Client: My target is a NIL domain-containing protein from Actinomycetota, possibly just one domain of it: MTTSQRLFVSFPEALVDRPMVYEIIKRFDVIPSIRRANVEEHSGWTILEISGEAQSIADSIAYLEELGCTVNQMEGDVLQG

My starting antibody Fv is: VH: EVQLVESGGGVVQPGRSLRLSCAASGFTFSSAHMHWVRQAPGKGPEWVAVIYLIGGYTHSADSVKGRFTISRDNSFNTLYLQMNSLGPEDTAVYYCARDGPRTGGRTRGNALDFWGQGTLVTVSS VL: QSVLTQPPSVSGAPGQRVTISCTGSSSVDLNYVPVHWYQQLPGRAPKLLIFDNNKRPSGVPDRFSGSKSGTSASLAITGLQTEDEAYYYCQSLDYNKHHLVFGGGTKVTVL

How does it sit?

Consultant: All structures and outcomes here come from computation, not experiment. Numbering runs sequentially along each chain. The heavy chain covers the target's Pro12, Ala14 and Leu15 and the helix end at Glu65 to Leu67. The light chain lies over the target's strand residues Phe8, Ser10, Thr70 and Asn72.

Client: Can light-chain P34K out-bind the starting design?

Consultant: Yes, it is predicted to, so it carries forward. In CDR-L1, proline touches target Thr70 and Asn72, while lysine keeps only Asn72. Heavy-chain Tyr52 gains target Leu67, and heavy-chain Tyr57 hydrogen-bonds to target Arg18, so the benefit may be indirect.

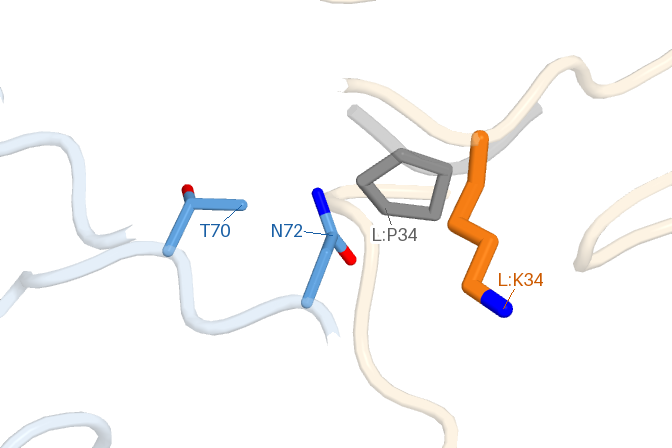
Light-chain P34K by target Thr70 and Asn72, with the old side chain gray, the new orange and target residues blue. Here and below, any dashes link polar atoms that lie close in one sampled model; the text goes by what most predictions agree on, which may be fewer bonds.

Client: Is heavy-chain G55D worth synthesizing for tighter binding?

Consultant: Likely so, given its better predicted binding, and it stays. Glycine at this CDR-H2 position has no lasting contact. Aspartate forms a salt bridge with target Arg18, and heavy-chain Tyr57 now lies against that arginine. Pairing opposite charges plausibly explains the gain.

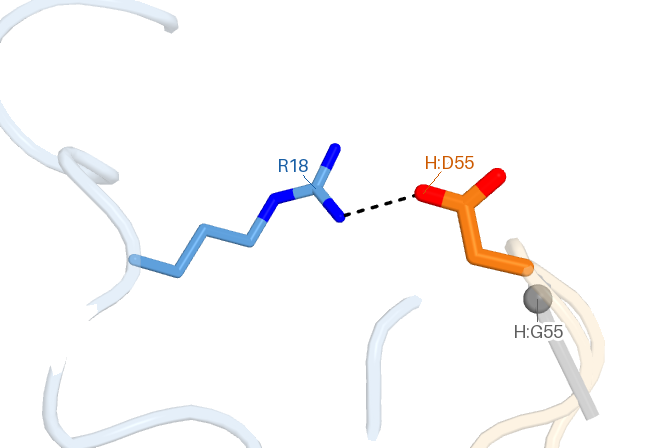
Heavy-chain G55D with target Arg18.

Client: Does light-chain Y95F make it a weaker binder?

Consultant: No, predicted binding is about the same, and tyrosine remains. Both CDR-L3 rings rest on target Phe8 and Trp45, with phenylalanine adding a backbone hydrogen bond to target Ser10. The hydroxyl seems dispensable.

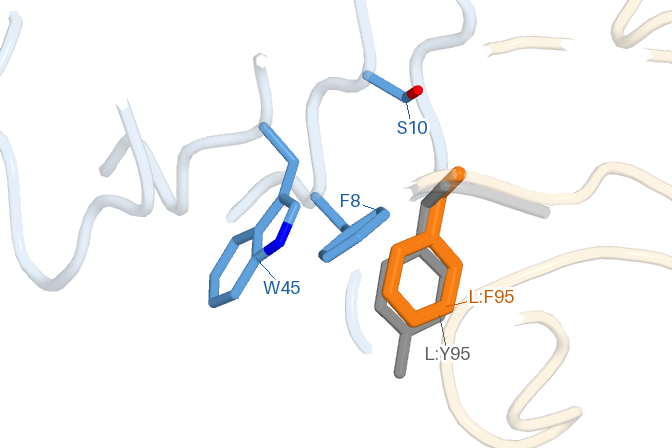
Light-chain Y95F with target Phe8, Ser10 and Trp45.

Client: Would heavy-chain L53V and I54A with light-chain H98L tighten or loosen the grip?

Consultant: Loosen it greatly, the predictions say, so all are dropped. Heavy-chain Leu53 and Ile54 cover the target helix around Glu66. Light-chain His98 hydrogen-bonds to target Ser10 and the Gly68 backbone, bonds a leucine side chain cannot make. The variant has no reliable modelled placement, and no single mutation can be blamed.

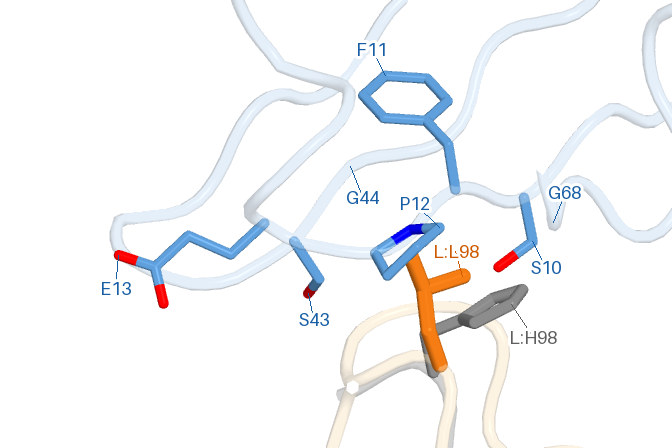
Light-chain H98L, laid onto the earlier design's pose, with target Ser10, Phe11, Pro12 and Gly68.

Client: Would heavy-chain I54L with light-chain V28N be preferred over the best design so far?

Consultant: Yes, it is predicted to bind better, and both are kept. Heavy-chain Leu54 retains isoleucine's contacts with target Tyr63, Glu66 and Leu67, adding a backbone hydrogen bond to Glu66. Light-chain position 28 stays clear of the target. Leucine may fit the helix better, but neither mutation is tested alone.

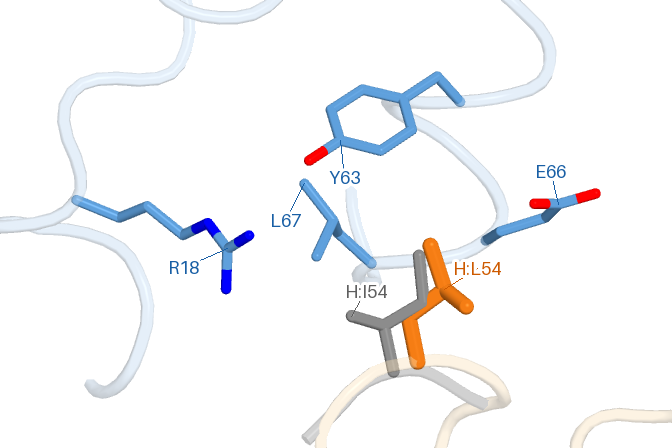
Heavy-chain I54L with target Tyr63, Glu66 and Leu67.

Client: Can heavy-chain Y52H with light-chain N96T out-bind the best design so far?

Consultant: No, it falls far short in the predictions, so neither stays. The smaller heavy-chain His52 keeps target Leu67 and Gly68 but loses Pro12, while light-chain Thr96 preserves the backbone hydrogen bond to target Ser43. That points toward the lost tyrosine without isolating it.

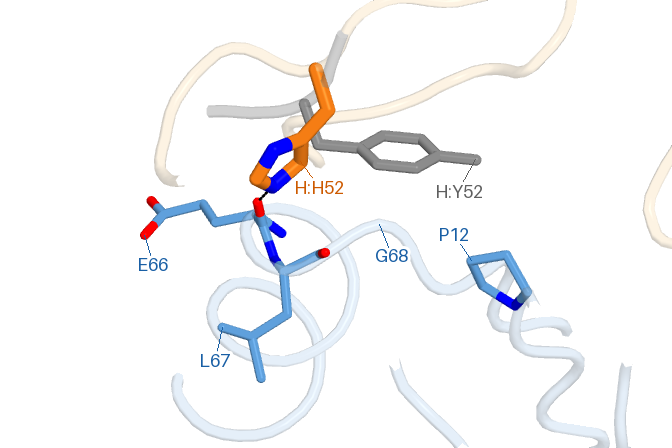
Heavy-chain Y52H with target Pro12, Leu67 and Gly68.

Client: Is light-chain N31R worth making?

Consultant: Probably not; predicted binding looks unchanged, and it is set aside. Neither asparagine nor arginine at this CDR-L1 position holds a contact, so the new charge apparently finds no steady partner.

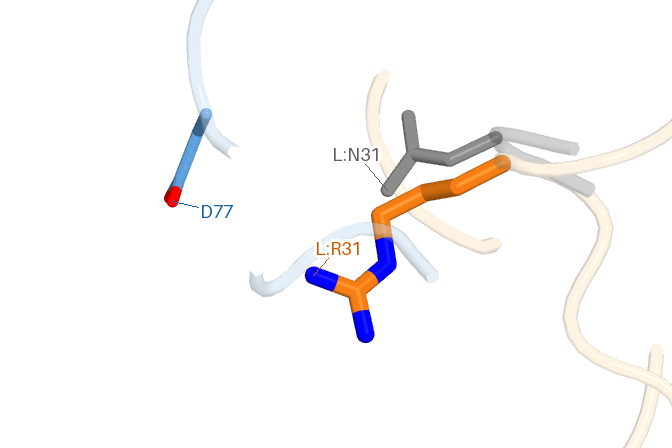
Light-chain N31R with target Asp77.

Client: Does heavy-chain R108G weaken binding?

Consultant: No, it is computed to be about level, and is not adopted. This CDR-H3 arginine only grazes target Glu65, and glycine merely brushes target Glu65, Cys69 and Thr70. The long side chain seems to contribute little.

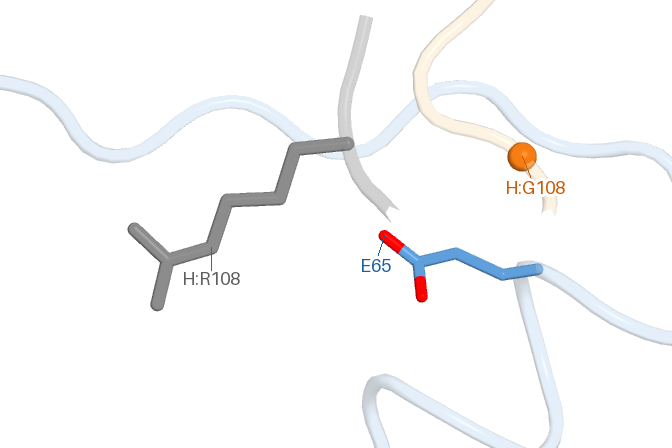
Heavy-chain R108G with target Glu65, the old binder laid onto the new pose.

Client: Would heavy-chain F29I and R108G plus light-chain N31R tighten or loosen the grip?

Consultant: Tighten it, as modelled, and all three carry forward. None of these positions ends up in steady contact, and heavy-chain Arg106 even loses its salt bridge to target Glu65, so contacts don't explain the gain. R108G and N31R each tie alone, but F29I is never isolated, so the credit belongs to the combination.

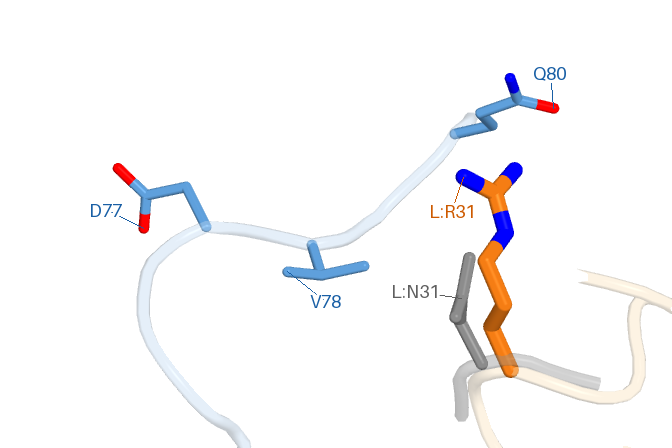
Light-chain N31R with target Asp77, Val78 and Gln80.

Client: Would light-chain Y32H be preferred over the best design so far?

Consultant: No, neither is predicted to bind better, so tyrosine stays. Both rings lie on target Phe8, and both backbones hydrogen-bond to target Asn72. A backbone bond can survive a change of side chain, which may explain the tolerance.

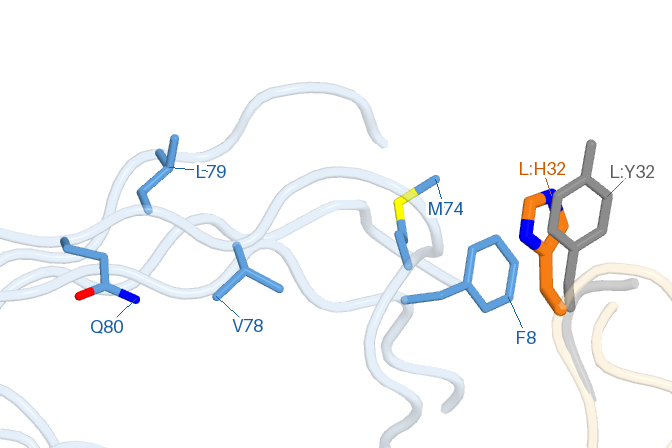
Light-chain Y32H with target Phe8 and Met74.

Client: Can heavy-chain Y52Q out-bind the best design so far?

Consultant: No, it is predicted to fall far short, and is discarded. Like histidine, glutamine keeps target Leu67 and Gly68 but loses Pro12, and heavy-chain Tyr57 also slips off target Leu67. Proline stacks well against broad aromatic rings, so tyrosine's reach and flat face probably matter.

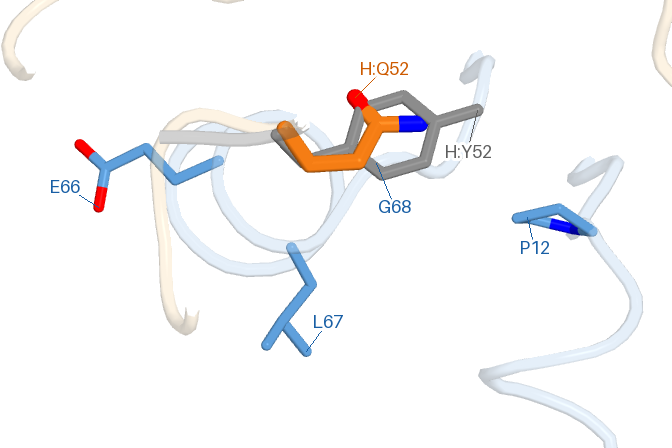
Heavy-chain Y52Q with target Pro12, Leu67 and Gly68.

Client: Is light-chain L93F worth synthesizing?

Consultant: No, it is expected to bind worse, so leucine stays. Leucine sits on target Thr70. Phenylalanine also reaches target Ser10, but light-chain His98 loses its own contact with that threonine. The bulkier ring may crowd its CDR-L3 neighbor.

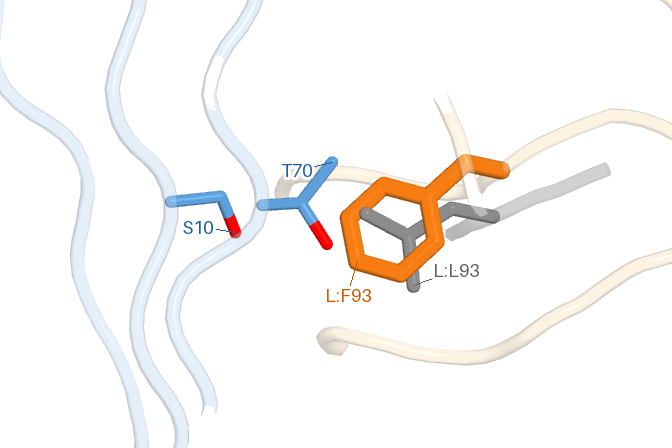
Light-chain L93F with target Ser10 and Thr70.

Client: Does heavy-chain D55G make it a weaker binder?

Consultant: Yes, weaker by prediction, so aspartate is retained. Going back to glycine removes the salt bridge to target Arg18 and puts nothing in its place, mirroring the earlier gain.

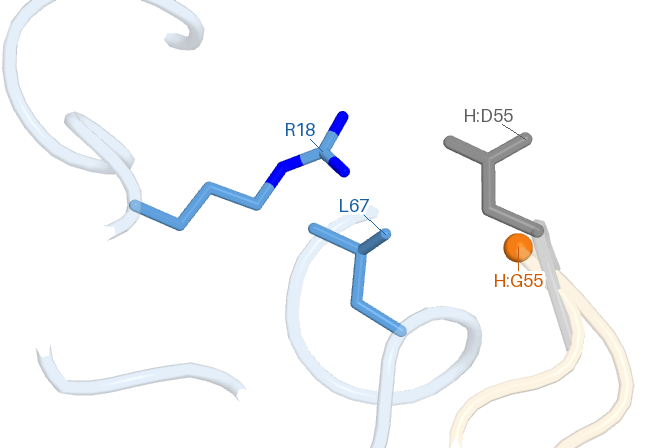
Heavy-chain D55G with target Arg18 and Leu67.

Client: Would heavy-chain D55N tighten or loosen the grip?

Consultant: The modelled grip loosens, and aspartate again stays. Asparagine is similar in size but neutral, and only skims target Arg18 and Leu67. With the salt bridge gone at nearly constant shape, charge looks like the key property.

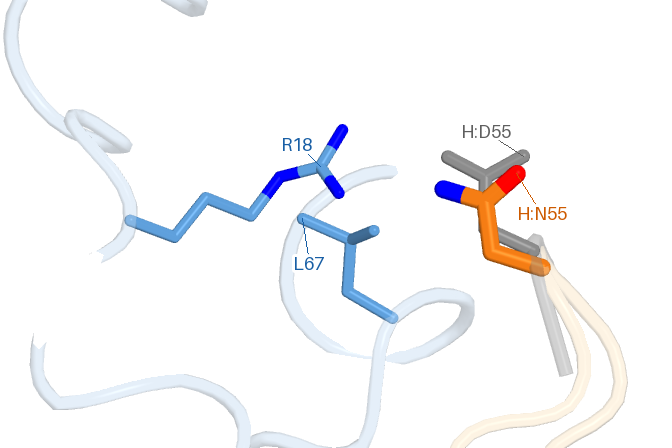
Heavy-chain D55N with target Arg18 and Leu67.

Client: Would light-chain Y32W with K34D be preferred over the best design so far?

Consultant: No, they tie in the predictions, and the pair is left out. Light-chain Trp32 keeps the contacts with target Phe8 and Asn72 and adds Met74, while light-chain Asp34 hardly reaches the asparagine that lysine rests on. The effects may cancel, or lysine's charge may simply be unimportant.

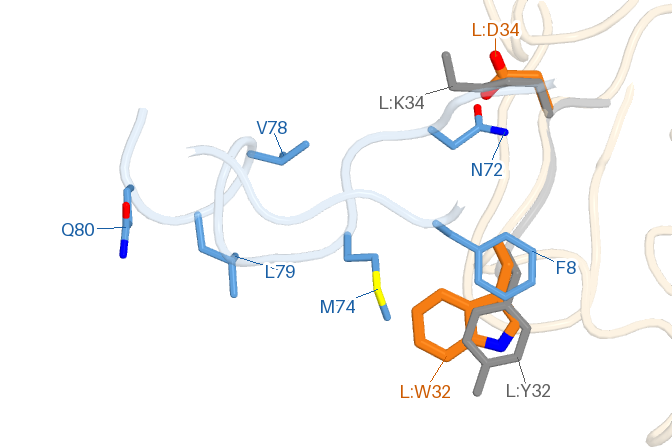
Light-chain Y32W and K34D with target Phe8, Asn72 and Met74.

Client: Can heavy-chain Y57H with light-chain R31G out-bind the best design so far?

Consultant: No, its predicted binding falls short, so neither is kept. Heavy-chain Tyr57 spans target Ala14, Leu15, Arg18 and Leu67 and hydrogen-bonds to the arginine, whereas histidine keeps only Ala14. Light-chain position 31 has no stable contact either way. The lost tyrosine is the likelier cause, though it is not isolated.

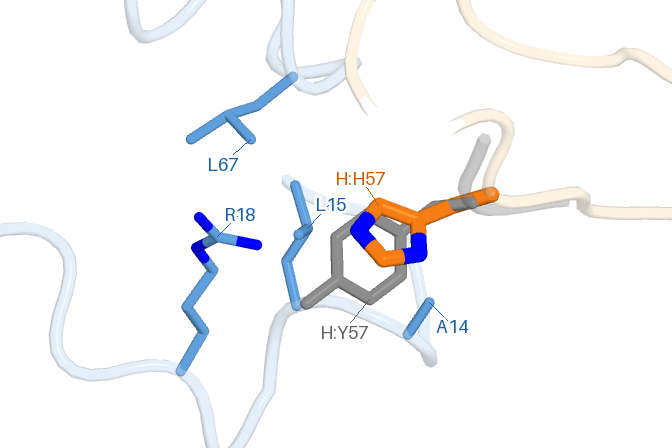
Heavy-chain Y57H with target Ala14, Leu15, Arg18 and Leu67.

Client: Is heavy-chain N110Y worth making?

Consultant: No, it is predicted to bind worse, and asparagine remains. This CDR-H3 asparagine hydrogen-bonds to target Thr70. Tyrosine leans on that threonine and bonds to the target's Gly68 backbone instead. The compact polar partner seems to suit the spot better, despite tyrosine's added contacts.

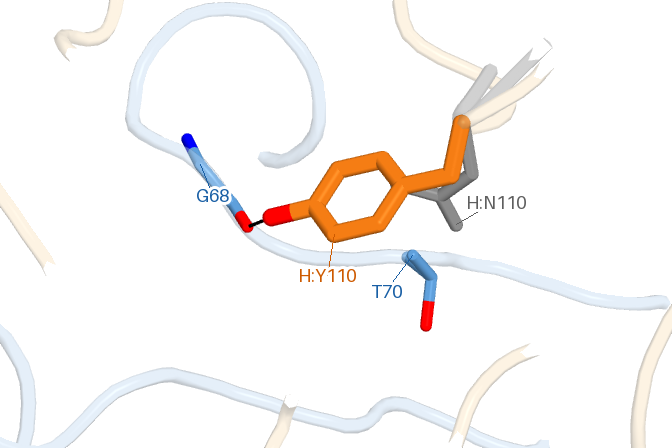
Heavy-chain N110Y with target Gly68 and Thr70.

Client: Which design comes out best overall?

Consultant: The one with heavy-chain F29I, I54L, G55D and R108G and light-chain V28N, N31R and P34K. It has a confidently modelled interface and is predicted to bind far better than the start: VH: EVQLVESGGGVVQPGRSLRLSCAASGFTISSAHMHWVRQAPGKGPEWVAVIYLLDGYTHSADSVKGRFTISRDNSFNTLYLQMNSLGPEDTAVYYCARDGPRTGGRTGGNALDFWGQGTLVTVSS VL: QSVLTQPPSVSGAPGQRVTISCTGSSSNDLRYVKVHWYQQLPGRAPKLLIFDNNKRPSGVPDRFSGSKSGTSASLAITGLQTEDEAYYYCQSLDYNKHHLVFGGGTKVTVL

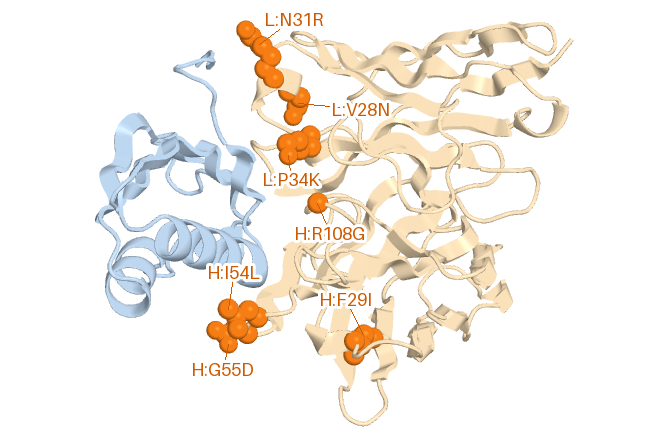
The final complex, with the target pale blue, the binder pale orange and side chains that differ from the start as orange spheres.

Client: So what does this target want from a binder?

Consultant: In CDR-H2, the predictions favor heavy-chain Tyr52 over target Pro12 and a negative charge at heavy-chain position 55 facing target Arg18. With less certainty, they favor heavy-chain Tyr57 across target Leu15, Arg18 and Leu67, and leucine at heavy-chain position 54 against the helix end.

Around target Ser10 and Thr70, they favor moderate size and hydrogen bonding: heavy-chain Asn110, light-chain Leu93 and probably light-chain His98, which is never changed alone. Target Phe8 accepts different rings at light-chain positions 32 and 95. Lysine is favored over proline at light-chain position 34, though its charge may be optional.

The predictions argue against shrinking those CDR-H2 tyrosines, neutralizing heavy-chain Asp55, or putting bulky rings at light-chain position 93 or heavy-chain position 110.